# Mutations at the interface between an antibody Fv and DddL

The surface covered by this antibody Fv combined a helical stretch rich in basic residues with neighbouring loops and strand ends of mixed charge. It belonged to DddL, a putative dimethylsulfoniopropionate lyase from Cereibacter sphaeroides. All structures and binding effects described here were predicted by computation, and none was measured.

Target sequence: MHSLSERVEQLRLNDCPDWLYLLHEFDALYRQGSDGGSRPIRTHRKRVRDSLALIVEANPAVNDRPPEVKPVTAHLGRALDLGERGAVQGMSRALARVAGRLTWEYGYEKVPKALARKYAYCEILGPRGPICAERLILGFVLFAPSTTYPQHSHKDIEESYISVAGAWSENDAAVHAPGSLILNRPGLEHRITTGDLSPCLLAYAWTGSEERLNQPGMKLSSPRKARIEKGI

Starting design: VH: EVQLVQSGAEVKKPGESLKISCKASGYSFTSYWINWVRQMPGKGLEWMGRIYPGDSDTNYAGKFKDQVTISADKSISTAYLQWSSLKASDTAMYYCARLYDDWSYFDYWGQGTLVTVSS VL: DIQMTQSPSSLSASVGDRVTITCRASQDIWYYLNWYQQKPGKAPKLLIYDASNLETGVPSRFSGSGSGTDFTFTISSLQPEDIATYYCQQYDNRPWTFGQGTKVEIK

Numbering runs sequentially along each chain, without an antibody numbering scheme. Binder residues are marked heavy or light, and unmarked residues belong to the target. The starting design served as the first running best.

## Heavy D102Y and light W30M

Heavy Asp102, in CDR-H3, lay against Lys155, Asp156 and Pro186 and hydrogen-bonded to the Asp156 backbone. Light Trp30, in CDR-L1, covered Ser51, Leu54, Ile55 and Arg135. Replacing them with tyrosine and methionine was expected to reduce affinity, and the starting design was retained. No reliable pose emerged, so neither mutation could be singled out.

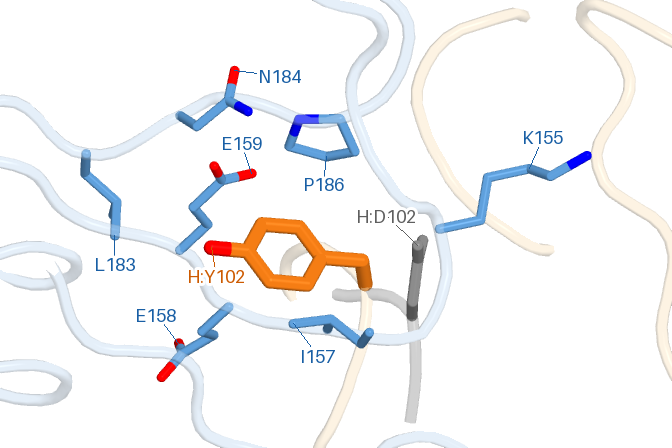
Heavy D102Y is shown near Lys155, Glu158 and Pro186, with the old side chain gray, the new one orange and target residues blue. Dashes in these pictures mark polar contacts in a single prediction; only those that persist from model to model count as bonds in the text.

## Heavy D102N/S104N

Asparagine replaced both heavy Asp102, beside Asp156, and heavy Ser104, which hydrogen-bonded to Arg47. The pair was expected to enhance affinity and became the running best. Heavy Asn102 bonded to the Lys155 backbone and touched Pro186, heavy Asn104 rested against Arg47, and heavy Trp33 gained a hydrogen bond to Asp156. Removing a negative charge near Asp156 and Glu158 may have eased repulsion, although the two mutations were not separated.

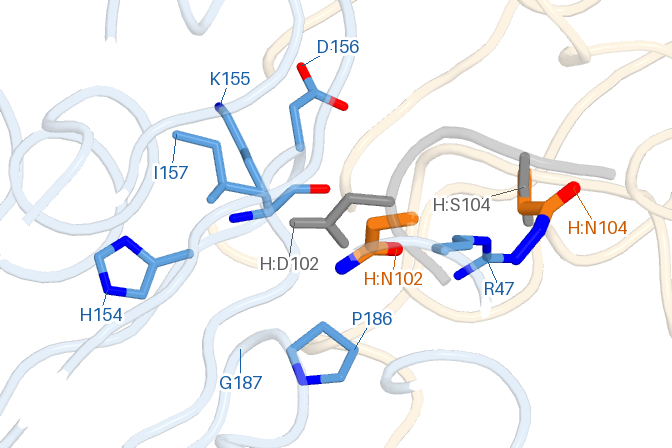
Heavy D102N/S104N is shown with target Arg47, Lys155, Asp156 and Pro186.

## Heavy Y100A and light Y31N

Alanine replaced heavy Tyr100, which only grazed Arg39, Pro40, Arg47 and Arg185. Asparagine replaced light Tyr31, which lay along Arg47, Asp50, Ser51 and Leu54, hydrogen-bonding to Ser51 and the Arg47 backbone. Predicted binding was about the same, and neither mutation was kept. Heavy Ala100 had no stable contact and light Asn31 merely brushed Asp50. New contacts from heavy Asn102 to Arg47 and Glu158 may have compensated.

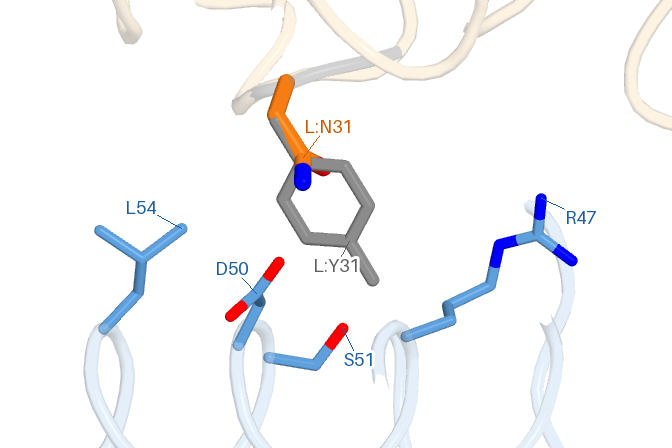
Light Y31N is shown beside target Arg47, Asp50, Ser51 and Leu54.

## Heavy W103R

Heavy Trp103, nestled against Arg47, Asp156, Glu158, Thr207 and Gly208, was changed to arginine. By the model, this design was far less likely to bind, and it was discarded. The Fv could no longer be placed with confidence. The broad indole ring probably supplied packing that a flexible, charged side chain could not, even with acidic residues nearby.

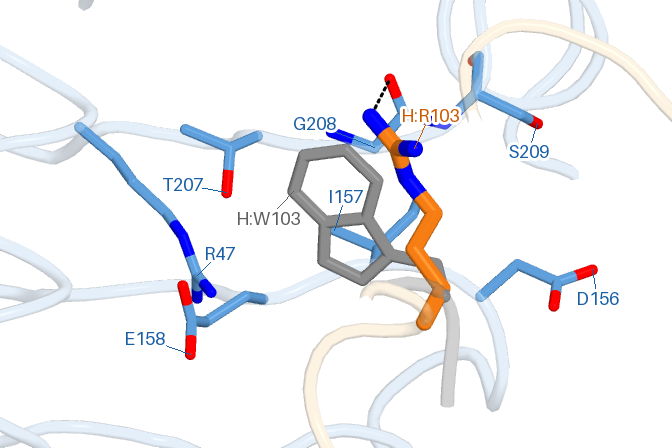
Heavy W103R is shown among target Arg47, Asp156, Thr207 and Gly208.

## Heavy N102Q/N104S

Heavy Asn102, which contacted the Lys155 backbone and Pro186, was lengthened to glutamine, while heavy Asn104, against Arg47, reverted to serine. The combination was expected to help and was carried forward. Heavy Gln102 spread across Lys155, Asp156, Ile157 and Pro186, and heavy Ser104 recovered its hydrogen bond to Arg47. The running best now differed from the start only by heavy D102Q, so the model preferred the neutral amide to aspartate there.

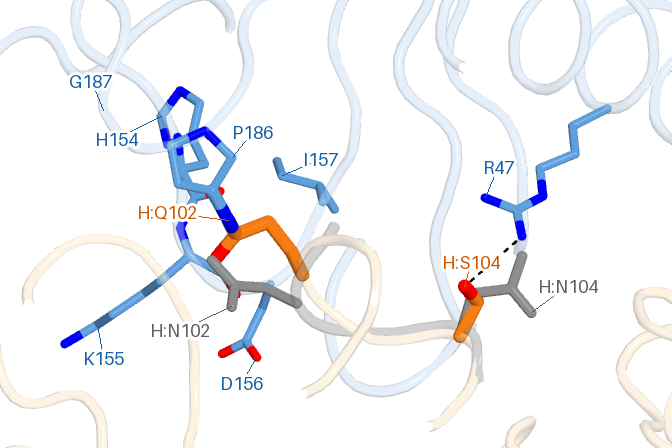
Heavy N102Q/N104S is shown with target Arg47, Lys155, Ile157 and Pro186.

## Heavy D101Q and light D28Y/W30V/D50E

Heavy Asp101 and light Asp50, both salt-bridged to Arg47, became glutamine and glutamate. Light Asp28, whose backbone bonded to Arg135, became tyrosine, and light Trp30, over Leu54 and Ile55, became valine. Together these were expected to reduce affinity greatly and were dropped. No dependable pose was obtained. Disturbed charge pairing around Arg47 and lost aromatic coverage of the helix were both plausible causes.

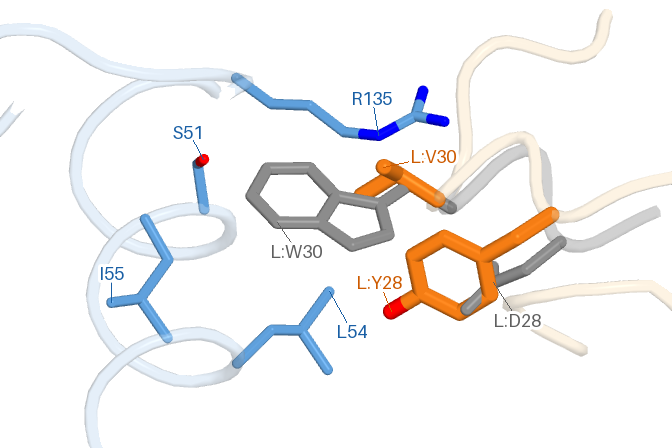
Light D28Y/W30V is shown near target Ser51, Leu54, Ile55 and Arg135.

## Heavy S31Y/Y32D/W103H and light W30E/Y49S

This design changed two peripheral residues, heavy Ser31 near Pro186 and Gly187 and heavy Tyr32 near Arg185. It also replaced heavy Trp103 on Asp156, Thr207 and Gly208, light Trp30 on the helix, and the framework residue light Tyr49 on Arg39. The set was expected to hurt badly, and the running best stood. The resulting pose was unreliable. Losing several large aromatic side chains together probably removed too much packing.

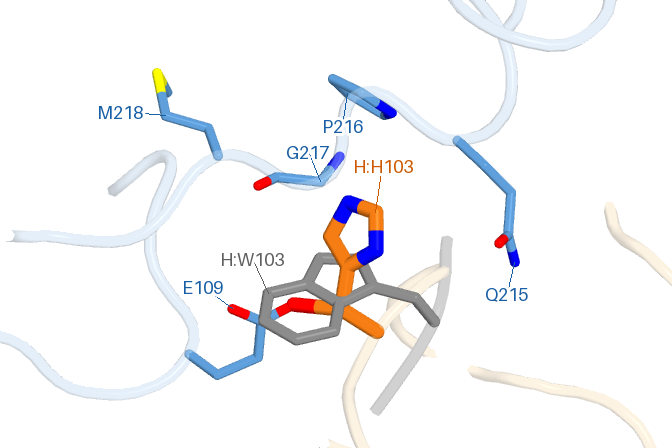
Heavy W103H is shown with the old binder laid onto the new pose, near target Glu109, Gln215, Pro216 and Met218.

## Heavy R50Y/R98K/Y100W/Q102S and light S52D

Before these mutations, heavy Arg50 formed a salt bridge with Asp156, heavy Arg98 had no stable target contact, and heavy Tyr100 bonded through its backbone to Arg185. Heavy Gln102 lay on Lys155 to Ile157 and Pro186, while light Ser52 just reached Lys46. The design was more likely to bind, by the model, and became the running best.

Heavy Trp100 kept the backbone bond and added packing against Arg39, Pro40, Thr43 and Arg185. Heavy Ser102 hydrogen-bonded to the backbones of His154 and Ile157, and light Asp52 formed a salt bridge with Lys46. Heavy Tyr50 only skimmed Asp156, and heavy Lys98 remained uninvolved. The larger ring and new charge pair were plausible contributors, but neither was tested alone.

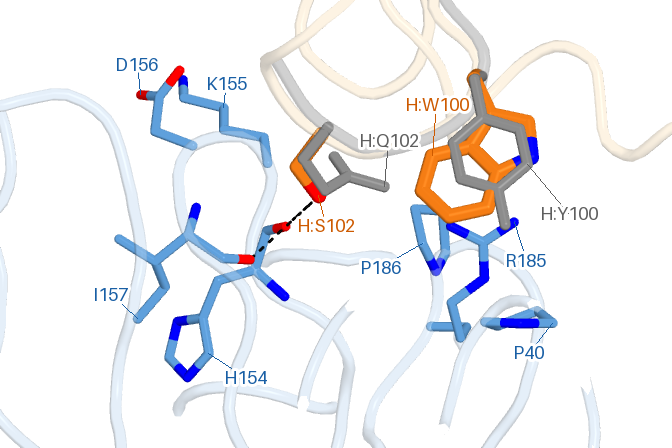
Heavy Y100W/Q102S is shown with target Pro40, His154, Ile157 and Arg185.

## Light W30Y/Y32Q/N93H

These mutations altered light Trp30 on the helix, light Tyr32 against Arg135, and light Asn93 at the fringe of Glu210 and Glu211. Expected affinity hardly moved, so the set was not adopted. Light Tyr30 covered the same residues as tryptophan, suggesting that another aromatic ring could serve. Light Gln32 largely withdrew from Arg135, perhaps offset by a hydrogen bond from light His93 to Glu210.

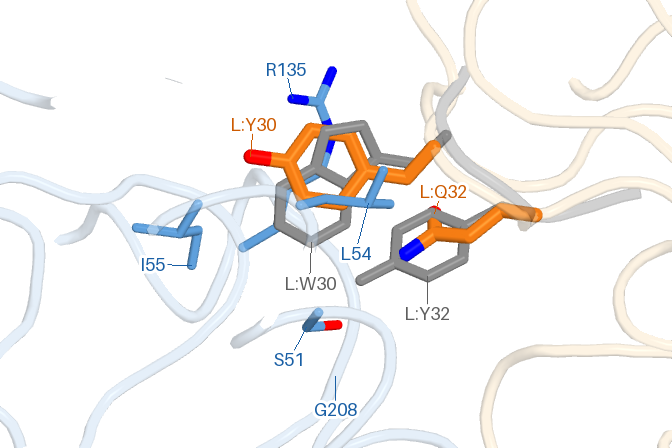
Light W30Y/Y32Q is shown beside target Ser51, Leu54, Ile55 and Arg135.

## Heavy Y50R/N59D

Heavy Tyr50, in marginal contact with Asp156, returned to arginine, and heavy Asn59, which had no steady partner, became aspartate. The model found binding about equally likely, leaving the running best unchanged. Heavy Arg50 regained its salt bridge but sat near Arg212, whose like charge may have cancelled the benefit. Heavy Asp59 made no lasting contact.

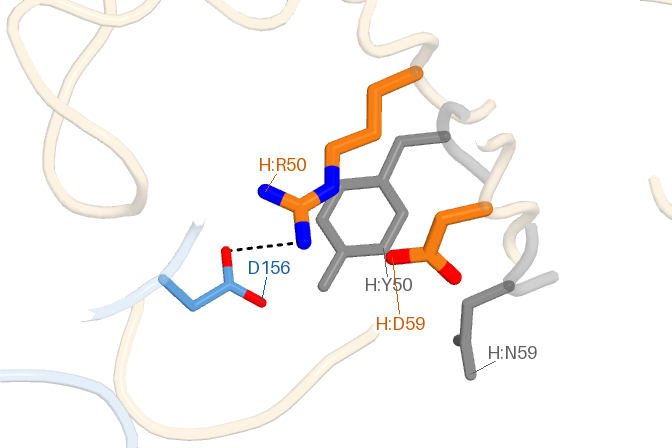
Heavy Y50R/N59D is shown with target Asp156.

## Heavy W100F and light D28Y

Phenylalanine replaced heavy Trp100 on Arg39, Pro40, Thr43 and Arg185, and tyrosine replaced light Asp28, whose backbone bonded to Arg135. The pair was expected neither to help nor to hurt and was set aside. Heavy Phe100 preserved most of the packing and the backbone bond to Arg185, so the smaller ring appeared adequate. Light Tyr28 made only glancing contact with Arg135.

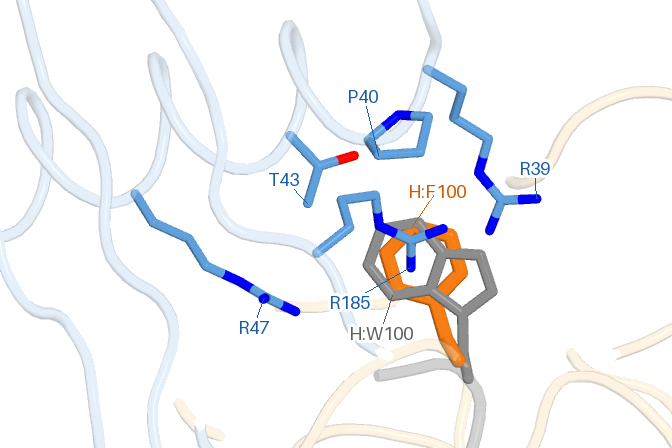
Heavy W100F is shown against target Arg39, Pro40, Thr43 and Arg185.

## Heavy S31Y/Y50R/Y105H/Y108S and light D92N

In the running best, heavy Ser31 touched Pro186, heavy Tyr50 grazed Asp156, heavy Tyr105 hydrogen-bonded to Arg39, and heavy Tyr108 had no stable contact. Light Asp92 paired with Arg135 but lay near the like-charged Glu210. Mutating all five was expected to enhance affinity slightly, and the design became the running best.

Heavy Tyr31 covered both Pro186 and Gly187, while light Asn92 held Arg135 by a hydrogen bond. Heavy Arg50 and heavy His105 made only faint contacts, and heavy Ser108 no steady one. Broader loop coverage may have contributed, but the small gain could not be assigned.

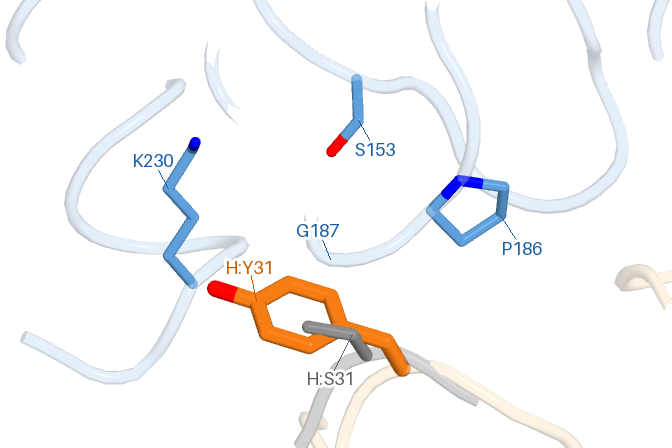
Heavy S31Y is shown near target Ser153, Pro186 and Gly187.

## Light N53D/R94G

Light Asn53, resting on Lys46, became aspartate, and light Arg94, salt-bridged to Glu211, became glycine. Predicted affinity was essentially unchanged, and the pair was not retained. Light Asp53 gained a salt bridge with Lys46 while light Gly94 lost contact with Glu211, so one charge pair may simply have replaced another.

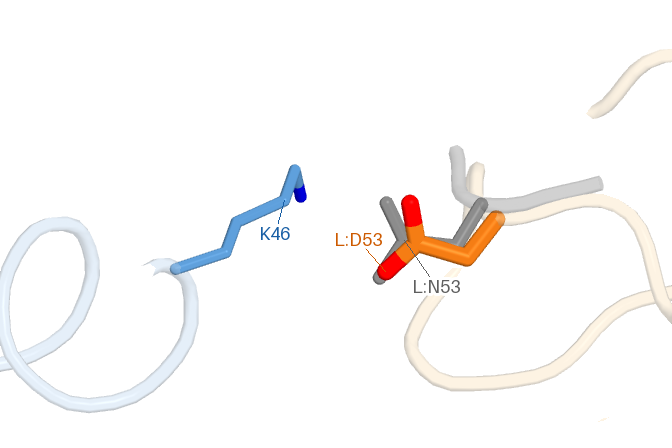
Light N53D is shown beside target Lys46.

## Heavy Y31S and light N92D

Heavy Tyr31, over Pro186 and Gly187, and light Asn92, bonded to Arg135, reverted to their starting identities. By the model, the design was about as likely to bind, and the running best stayed. Heavy Ser31 touched Pro186 and hydrogen-bonded to the Gly187 backbone. Light Asp92 recovered both its salt bridge and its proximity to Glu210. These alternative contacts appeared roughly equivalent in sum.

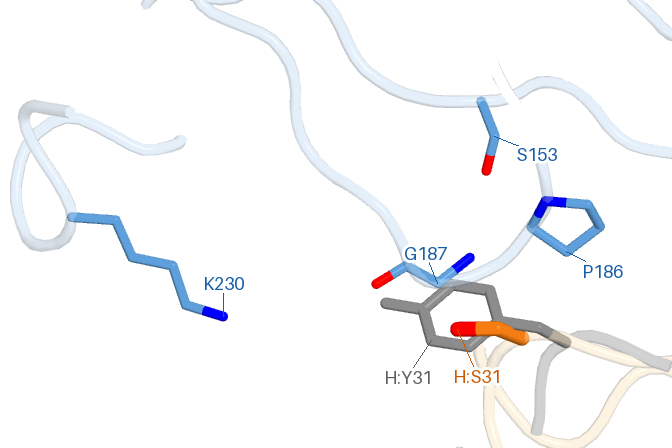
Heavy Y31S is shown with target Ser153, Pro186 and Gly187.

## Heavy G54D/S102A and light N92D

Aspartate replaced both heavy Gly54, which lacked a steady contact, and light Asn92, bonded to Arg135. Alanine replaced heavy Ser102, then hydrogen-bonded to the Asp156 backbone. The mutations were expected to help slightly and were carried forward. Heavy Ala102 fitted against Asp156, Ile157 and Glu158, with its backbone bonding to Glu158, which suggested that the hydroxyl was dispensable. Light Asp92 again paired with Arg135, and heavy Asp54 found no stable partner.

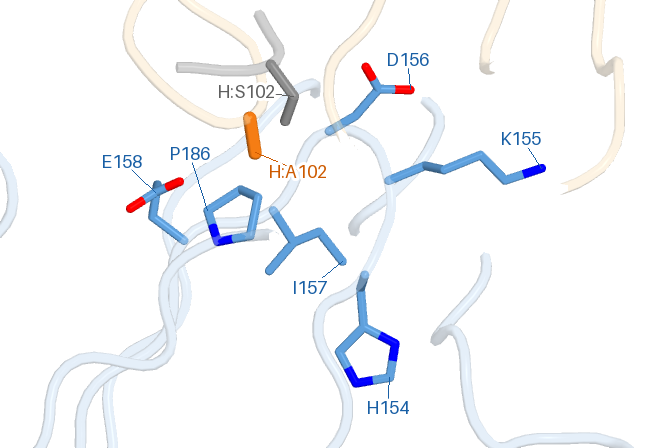
Heavy S102A is shown against target Asp156, Ile157 and Glu158.

## Heavy Y31S/D54G and light D92N

Heavy Tyr31 on Pro186 and Gly187 became serine, the noncontacting heavy Asp54 became glycine, and light Asp92, paired with Arg135, became asparagine. This was expected to reduce affinity slightly and was not kept. Heavy Ser31 touched only Pro186, and the salt bridge gave way to a hydrogen bond. Heavy Ala102 also lost its contacts with Glu158, hinting that its fit depended on the surrounding residues.

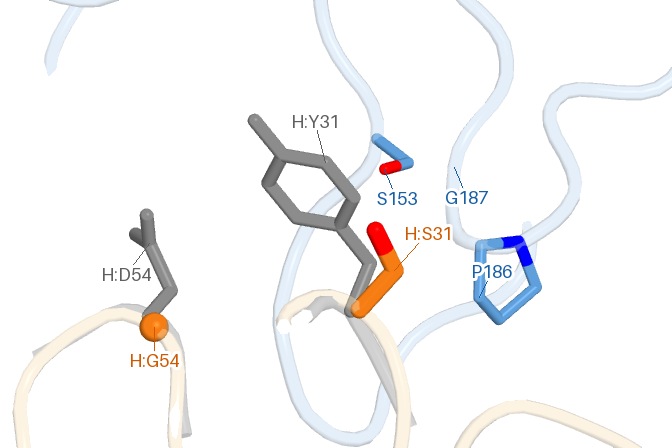
Heavy Y31S/D54G is shown near target Ser153, Pro186 and Gly187.

## Heavy A102K

Lysine replaced heavy Ala102, which sat against Asp156, Ile157 and Glu158. The model rated this design less likely to bind, and alanine was retained. Heavy Lys102 nevertheless reached further, hydrogen-bonding to Ser153 and the backbones of His154, Ile157 and Asn184. It formed no salt bridge, however, and heavy Trp100 lost its bond to Arg185, heavy Trp103 its packing on Asp156, and light Tyr49 its bond to Thr43. Burying a charge and disturbing these contacts probably cost more than the new bonds returned.

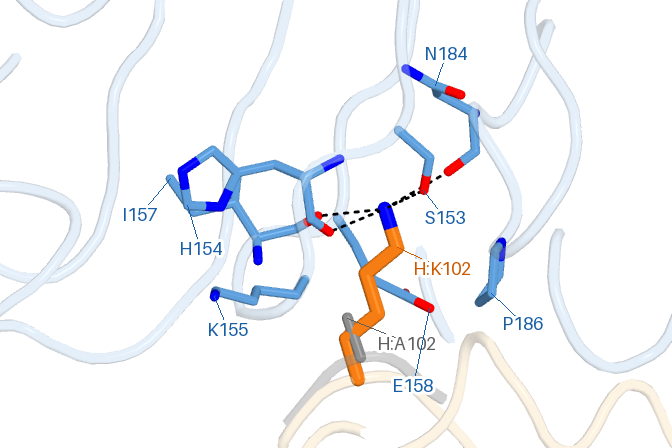
Heavy A102K is shown among target Ser153, His154, Ile157, Glu158 and Asn184.

## Heavy S31Y/G54D/R98K/Y100W/D102A/Y105H/Y108S and light S52D

The best design overall arose from heavy G54D/S102A with light N92D and carried these accumulated mutations. By the model, it was far more likely to bind than the starting design, and its interface was predicted with confidence.

Final design: VH: EVQLVQSGAEVKKPGESLKISCKASGYSFTYYWINWVRQMPGKGLEWMGRIYPDDSDTNYAGKFKDQVTISADKSISTAYLQWSSLKASDTAMYYCAKLWDAWSHFDSWGQGTLVTVSS VL: DIQMTQSPSSLSASVGDRVTITCRASQDIWYYLNWYQQKPGKAPKLLIYDADNLETGVPSRFSGSGSGTDFTFTISSLQPEDIATYYCQQYDNRPWTFGQGTKVEIK

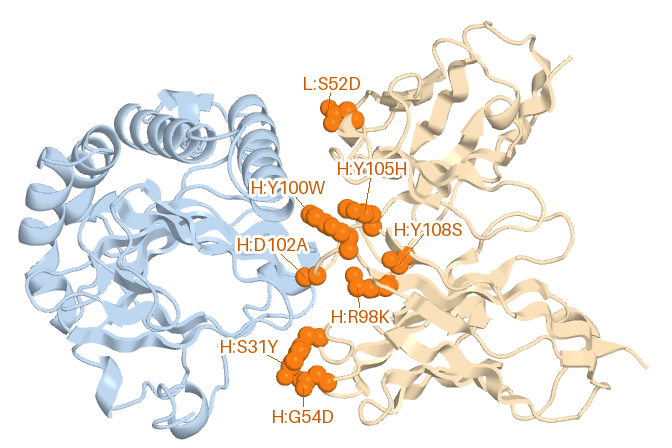
The whole final complex is shown with the target pale blue, the binder pale orange and side chains that differ from the start as orange spheres.

## What DddL asked of a binder

The predictions favored an aromatic CDR-H3 surrounding a compact, uncharged residue. Heavy Trp103, against Asp156 and Thr207 to Ser209, had the clearest individual support. Heavy position 100 covered Arg39, Pro40 and Thr43 with either tryptophan or phenylalanine. At heavy position 102, glutamine improved on aspartate, and serine and alanine appeared in still better designs. On the light chain, tryptophan or tyrosine at position 30 suited the patch around Leu54 and Ile55.

Around this packing, the favored design matched the target's charges. Heavy Asp101 and light Asp50 met Arg47, heavy Asp55 and heavy Asp57 met Lys155, light Asp52 met Lys46, and light Glu55 met Arg39. These pairs were not tested individually, and the salt bridges from heavy position 50 and light positions 92 and 94 appeared negotiable.

The predictions argued against arginine in place of heavy Trp103 and against aspartate or lysine at heavy position 102. With less certainty, since the mutations came in groups, they also disfavored tyrosine at heavy position 102, a nonaromatic residue at light position 30, and changes to the acidic pair around Arg47.